User: What surface does this minibinder cover on its target, immunity protein 53 of a polymorphic toxin system from Actinoplanes xinjiangensis?

Target sequence: MRYLIFFETPDGGWRVPRQTLMTRLSTDWPGATLVPAAEMGVTRQRDVGWTYAEDGADIEGWSATDGSGISLEGDDDLTARFAAWYRSLVPDGITVRFSDEMYSFDVEVPAGASPGEVAELLRTS

Starting binder: MLKATQEPLSENVVQVTAEDENVKITLVYKKNSSVGILKYEGDDDDVFPVRHKIDGDRIKIIGPLDNVELKIIN

The predicted pose of the binder on its target:
């Protein structure tokens, strides 16, 4: 199951800067591996891609080229942890959504939400 | 402009599908929201958020895809 974490900014407003994402990825997720540019696909929708593994669980993530969100596919606990992490990169006043690709799961991630709170949203929604 | 078919998935969620021989595009959006989820199936498969503007039977997709406009035909 692929999940998306994204936000709406009106009028070409604020976006997560690439350098912020890359710096925070390397700082907060030691051991994450960047996906080579040749493997990012041909749609030009992916900007930064990574894989991360921990204790037999794994996840792949990629950022949207316009800086408006990320896509995650992998272990559900890692998904919740990356979703909470991504929320922390976005200003508190911006509404962040956490969805599956069919909008059958669709919740708001509150500012300051912990990984445990996001995991609970994923399990109960 | 791509010809598309629209169907409800639920009371507040709408799916719009357009397809030619090489590419399938599926937009899923909530009524009264300007942000939807676009699935692209073609040379590569991808899913990403987009903004959209709905004007009658036409939907303009605003985002990383170049200049996509859908026309609802059903």

Expert: It covers the target's strand residues L4 and F6 and the surrounding loops, which carry R2, E8, T43, Q45, R46, E101 and Y103. The binder meets them mainly through its third, fourth and fifth strands. All structures and binding effects here are computed predictions, not measurements. Each variant is compared with its parent, the best design so far.

User: What do the binder replacements V35I and F48V do?

Expert: The variant is a better predicted binder and becomes the parent. I35 still lies against target F6 and E8, adding a backbone hydrogen bond to E8. V48 keeps touching target Q45 and also meets R46. Both side chains suit strands, though either could deserve the credit.

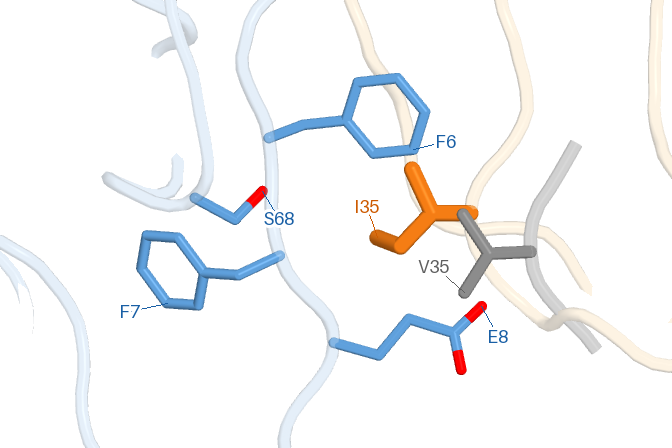
V35I beside target F6, F7, E8 and S68, with the old side chain gray, the new one orange and target residues blue. The close-ups each come from a single predicted structure, whose polar contacts are dashed; the discussion ignores those that don't recur across predictions.

User: And S34N, R51Q and L65F?

Expert: The modelled interface deteriorates. N34 loses serine's backbone hydrogen bond to target E8, and F65 loses leucine's contact with target R44. Neutral Q51 gives up arginine's hydrogen bonds to target T9 and salt bridge with D66. Any of these losses could matter.

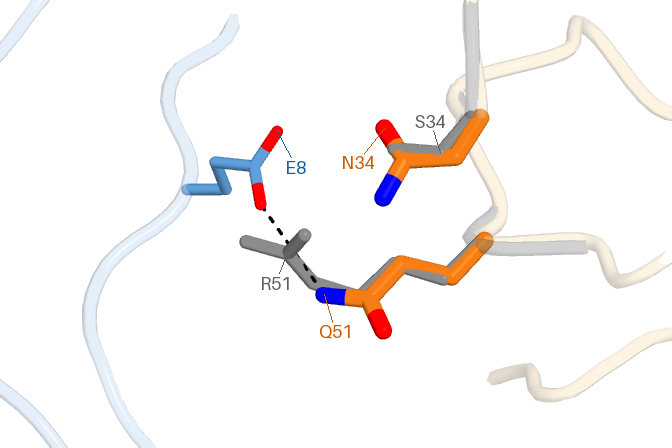
R51Q and S34N with target E8, the old binder overlaid on the new pose.

User: What about R51W, K53S and P64V?

Expert: They are expected to reduce affinity. W51 rests against target E8 but drops the bonds to T9 and D66, while S53 loses lysine's salt bridge with target D11. Position 64 moves from target R44 and T65 to Q45. Removing positive charges near acidic partners is a plausible cost.

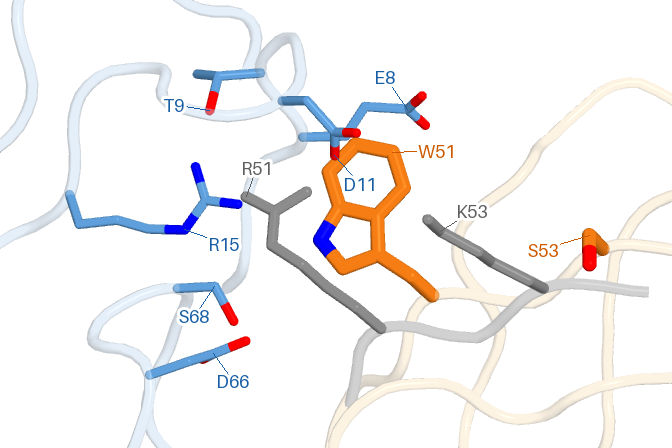
R51W and K53S near target E8, D11, R15 and D66.

User: How do D46E and V47E fare?

Expert: This variant is less likely to bind, by the model. E46 keeps aspartate's salt bridge with target R46. E47 loses valine's contact with target L4 and brings negative charge near target E101, making it the likelier culprit.

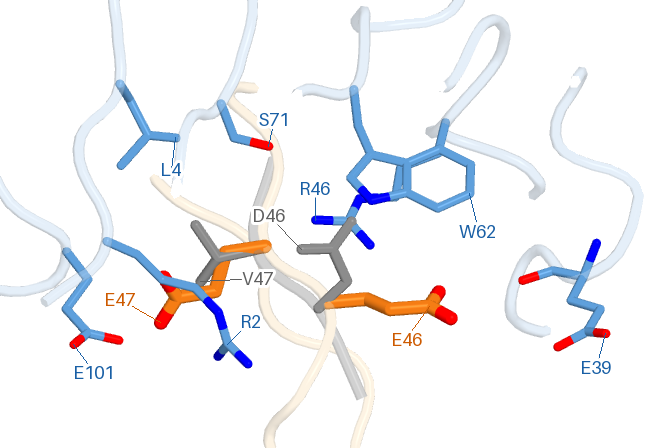
V47E and D46E near target R2, L4, R46 and E101.

User: What happens with L38F and D44S?

Expert: The modelled interface improves, and both carry forward. Leucine 38 only grazes target Q45, whereas the larger ring lies against T43 and Q45. S44, like the aspartate, barely reaches the target. Fuller packing against this loop may explain the gain, though neither replacement appears alone.

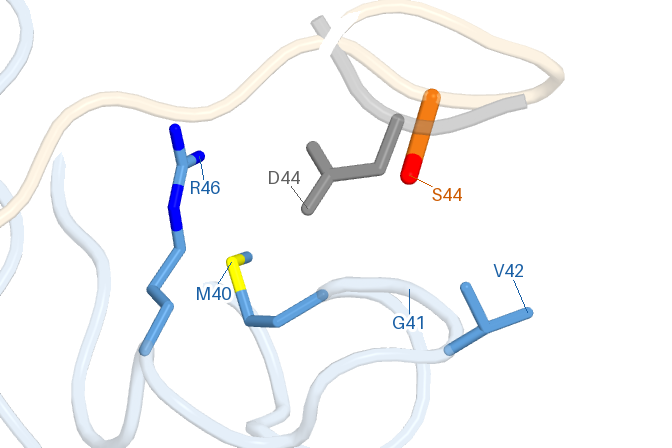
D44S near target M40, G41, V42 and R46.

User: And V28A with I37V?

Expert: The variant is a much poorer predicted binder, with no reliable placement on the target. In the parent, V28 touches target Y103, and I37 contacts target L4, E101 and Y103. Shortening both probably leaves this largely hydrophobic patch underfilled.

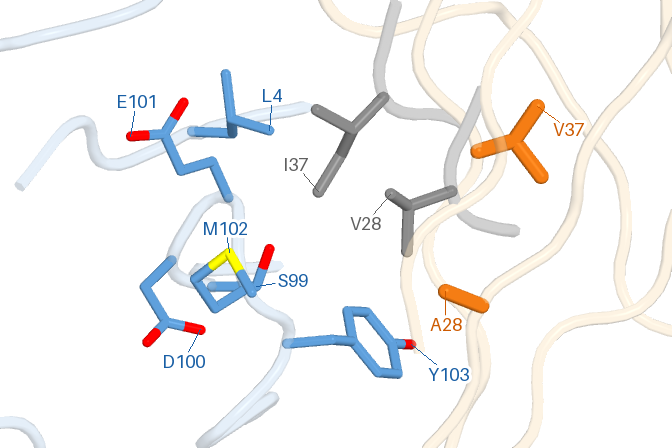
I37V and V28A near target L4, E101, M102 and Y103.

User: What do Y29W, P49N and R51Q give?

Expert: A poorer predicted binder. Position 29 skims target Y103 either way. Proline 49 nestles among target L4, F6, A64 and G69; asparagine keeps only F6 and adds a hydrogen bond to S68. Q51 again loses T9 and D66. The new bond apparently cannot offset the losses.

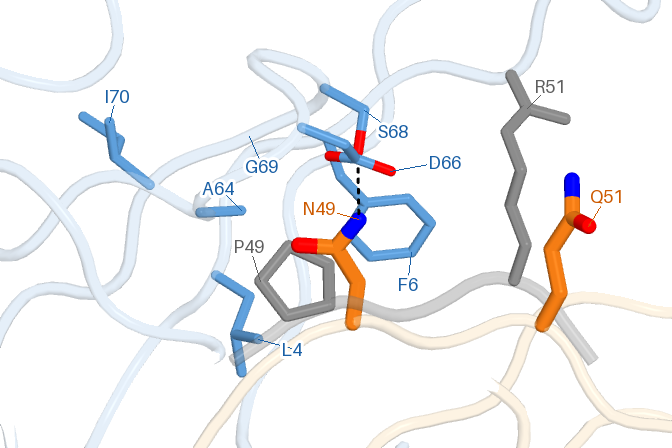
P49N and R51Q near target L4, F6, A64, D66 and S68.

User: How about V28L and V47Y?

Expert: The pair is expected to reduce affinity sharply, and no dependable pose emerges. The parent's V28 meets target Y103, while V47 touches target R2 and L4 and makes backbone hydrogen bonds to W62 and S71. Larger side chains may crowd these sites and disrupt the strand pairing.

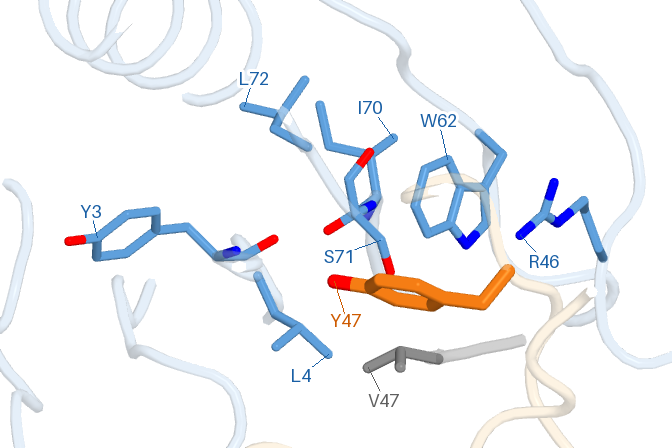
V47Y near target L4, R46, W62 and S71, the variant overlaid on the parent's pose.

User: And Y29H with S34Q?

Expert: Binding is far less likely by the model, which cannot place the variant confidently. The parent's Y29 hardly reaches target Y103, but S34 bonds to target E8 through both backbone and side chain. Glutamine may be too long for that arrangement, though these contacts do not fully explain so large an effect.

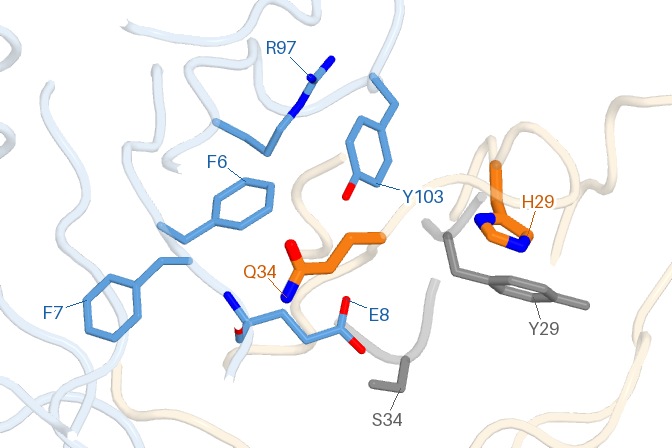
S34Q and Y29H near target F6, E8 and Y103, the variant overlaid on the parent's pose.

User: What is the effect of K30I and I37L?

Expert: The modelled interface deteriorates greatly, and the binder shifts. I30 still touches target Y103 and D106 but cannot form lysine's salt bridge with D106. L37 trades target L4 for F6, and binder K39 loses its salt bridge with target E101. Both charge and side-chain shape may contribute.

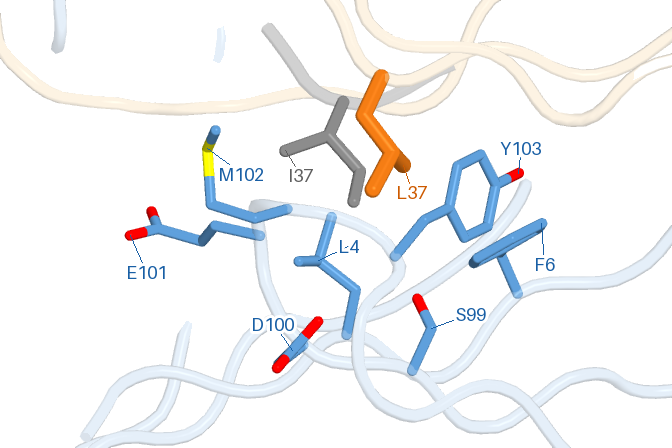
I37L near target L4, F6, E101 and Y103.

User: And K30V with P64I?

Expert: This is a far poorer predicted binder. V30 keeps target Y103 but loses D106, while I64 leaves target R44 and T65 for Q45. Losing the D106 salt bridge is common to this variant and the previous one, which suggests it matters.

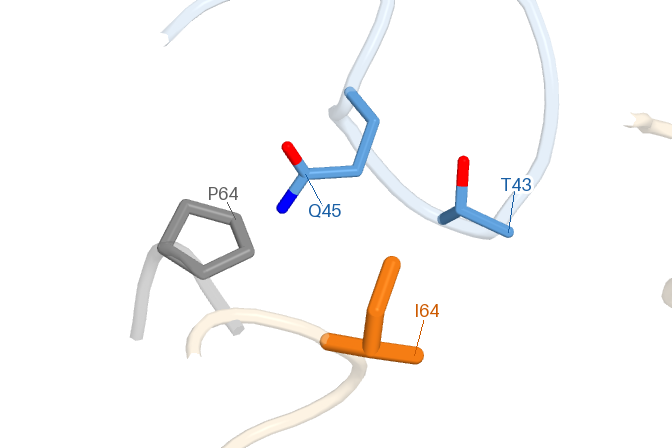
P64I near target T43 and Q45, the old binder overlaid on the new pose.

User: What about Y29R, D46E and P64L?

Expert: They are expected to enhance affinity, and this variant becomes the parent. The longer E46 keeps the salt bridge with target R46, adds packing against G41 and T43, and hydrogen-bonds to T43 and the V42 backbone. R29 remains peripheral, and L64 keeps target T65 but loses R44. The glutamate's reach is the likeliest explanation, though it does not make these extra contacts in the earlier variant with V47E.

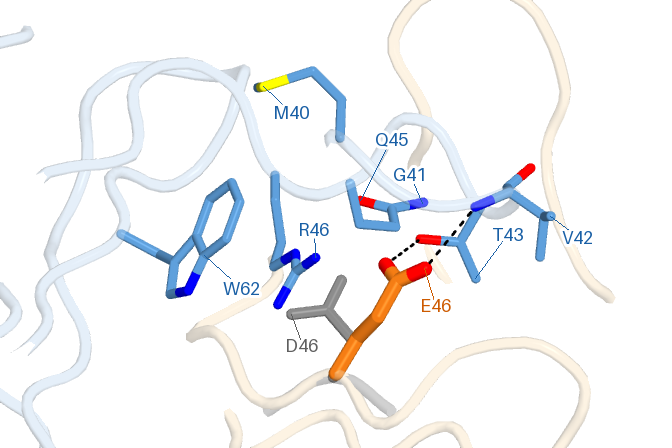
D46E near target G41, V42, T43 and R46.

User: What do V13T and E46D do?

Expert: The modelled interface deteriorates. T13 touches target Y103 as valine does, though it is more polar. D46 keeps target R46 and gains a hydrogen bond to W62, but lets go of G41, V42 and T43. That is consistent with glutamate's extra length helping.

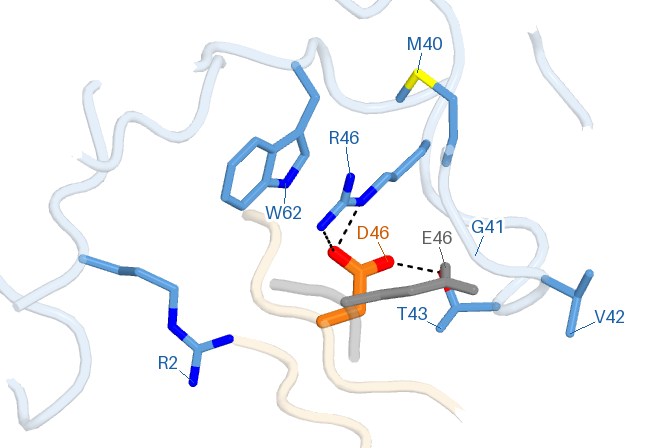
E46D near target G41, V42, T43, R46 and W62.

User: And K39L with E46D?

Expert: This variant is also less likely to bind, by the model. L39 touches target E101 without lysine's salt bridge, and D46 again releases target G41 through T43. Either loss could be responsible.

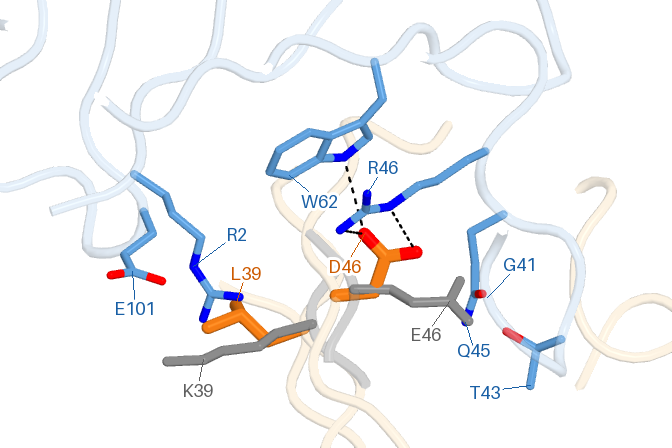
E46D and K39L near target R2, T43, R46 and E101.

User: How do I35V and I62S compare?

Expert: Predicted affinity is about unchanged, so the parent stays. V35 keeps target F6 and E8 and adds S68. S62 makes a backbone hydrogen bond to target Q45, which isoleucine only brushes. Position 35 seems to accept either branched side chain.

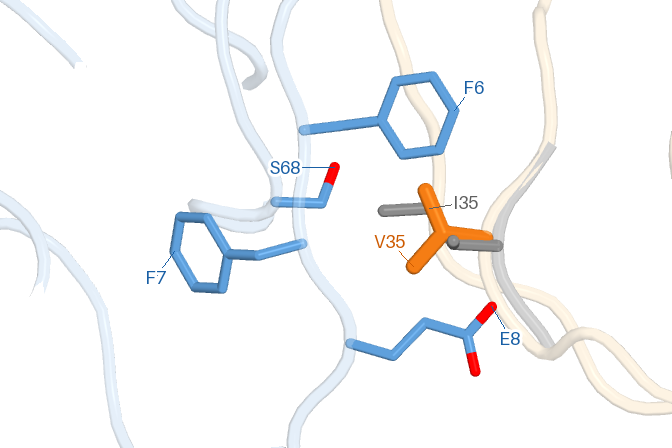
I35V beside target F6, F7, E8 and S68.

User: What about K30H and E46R?

Expert: The variant is much less likely to bind, by the model. H30 keeps target Y103 but loses the D106 salt bridge. The binder's new arginine pairs with target E60, yet abandons the G41 to T43 loop and faces the target's own R46. Repulsion there probably compounds the loss.

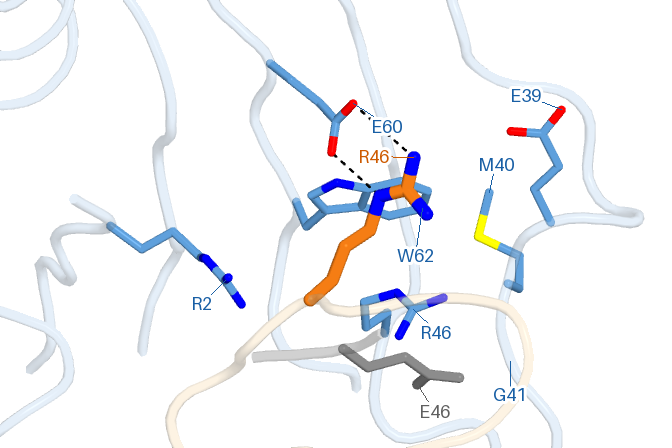
E46R near target R2, R46, E60 and W62.

User: And I37K, E46D and G63I?

Expert: They are expected to reduce affinity greatly, leaving no trustworthy pose. K37 puts a charge where isoleucine packs against target L4 and Y103, a likely penalty. D46 shortens the side chain that reaches target T43, and I63 adds bulk to a loop that only skims target Q45.

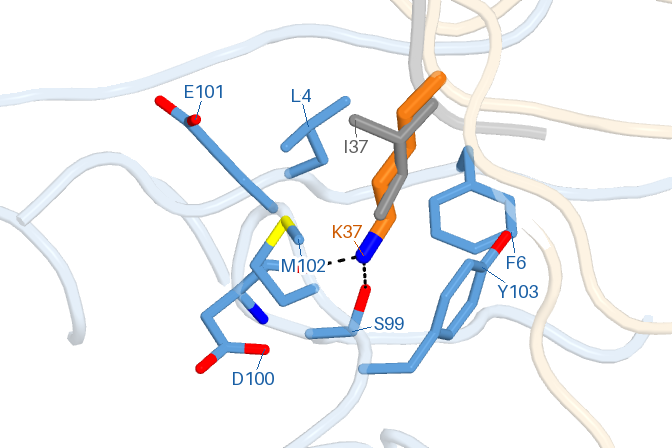
I37K near target L4, F6, E101 and Y103.

User: What happens with V48A and V68I?

Expert: The modelled interface holds about level, and the parent stays. A48 keeps target Q45 but loses R46 and A64, while position 68 has no lasting target contact either way. Binder E46 also loses its salt bridge with target R46, so that bond alone may not be decisive.

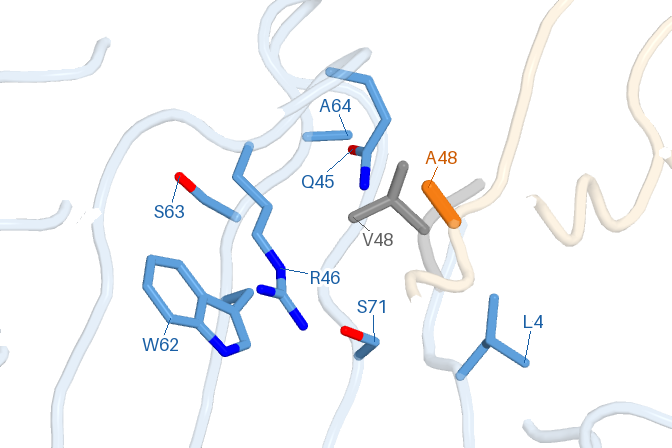
V48A near target Q45, R46, W62 and A64.

User: Which design comes out best?

Expert: The one carrying Y29R, V35I, L38F, D44S, D46E, F48V and P64L. It is a far better predicted binder than the start, with a confidently modelled interface.

Its sequence: MLKATQEPLSENVVQVTAEDENVKITLVRKKNSSIGIFKYEGDSDEVVPVRHKIDGDRIKIIGLLDNVELKIIN

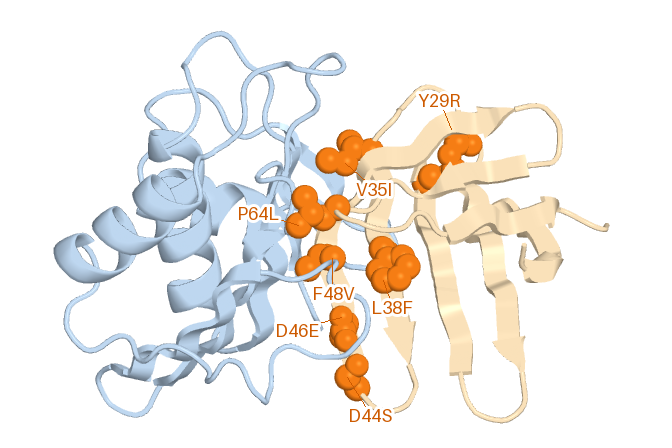
The whole final complex, target pale blue and binder pale orange, with side chains that differ from the start as orange spheres.

User: So what does this target want from a binder?

Expert: The predictions favor a closely fitted hydrophobic center: binder V28 and I37 against target Y103, and I37, V47 and P49 around target L4. Beside it, they favor isoleucine or valine at 35 over target F6, serine at 34 for target E8, and phenylalanine at 38 against target T43 and Q45.

Around that center, they favor complementary charges: binder K30 for target D106, K39 for E101, R51 for D11 and D66, and a glutamate at 46 long enough to reach the loop bearing target T43. Binder position 48 appears to tolerate a small side chain.

They disfavor resizing 28 or 37, adding charge or bulk at 47, stripping the positive charges from 30, 39 or 51, and placing arginine opposite target R46. Because every variant combines replacements, these preferences for individual positions remain inferences.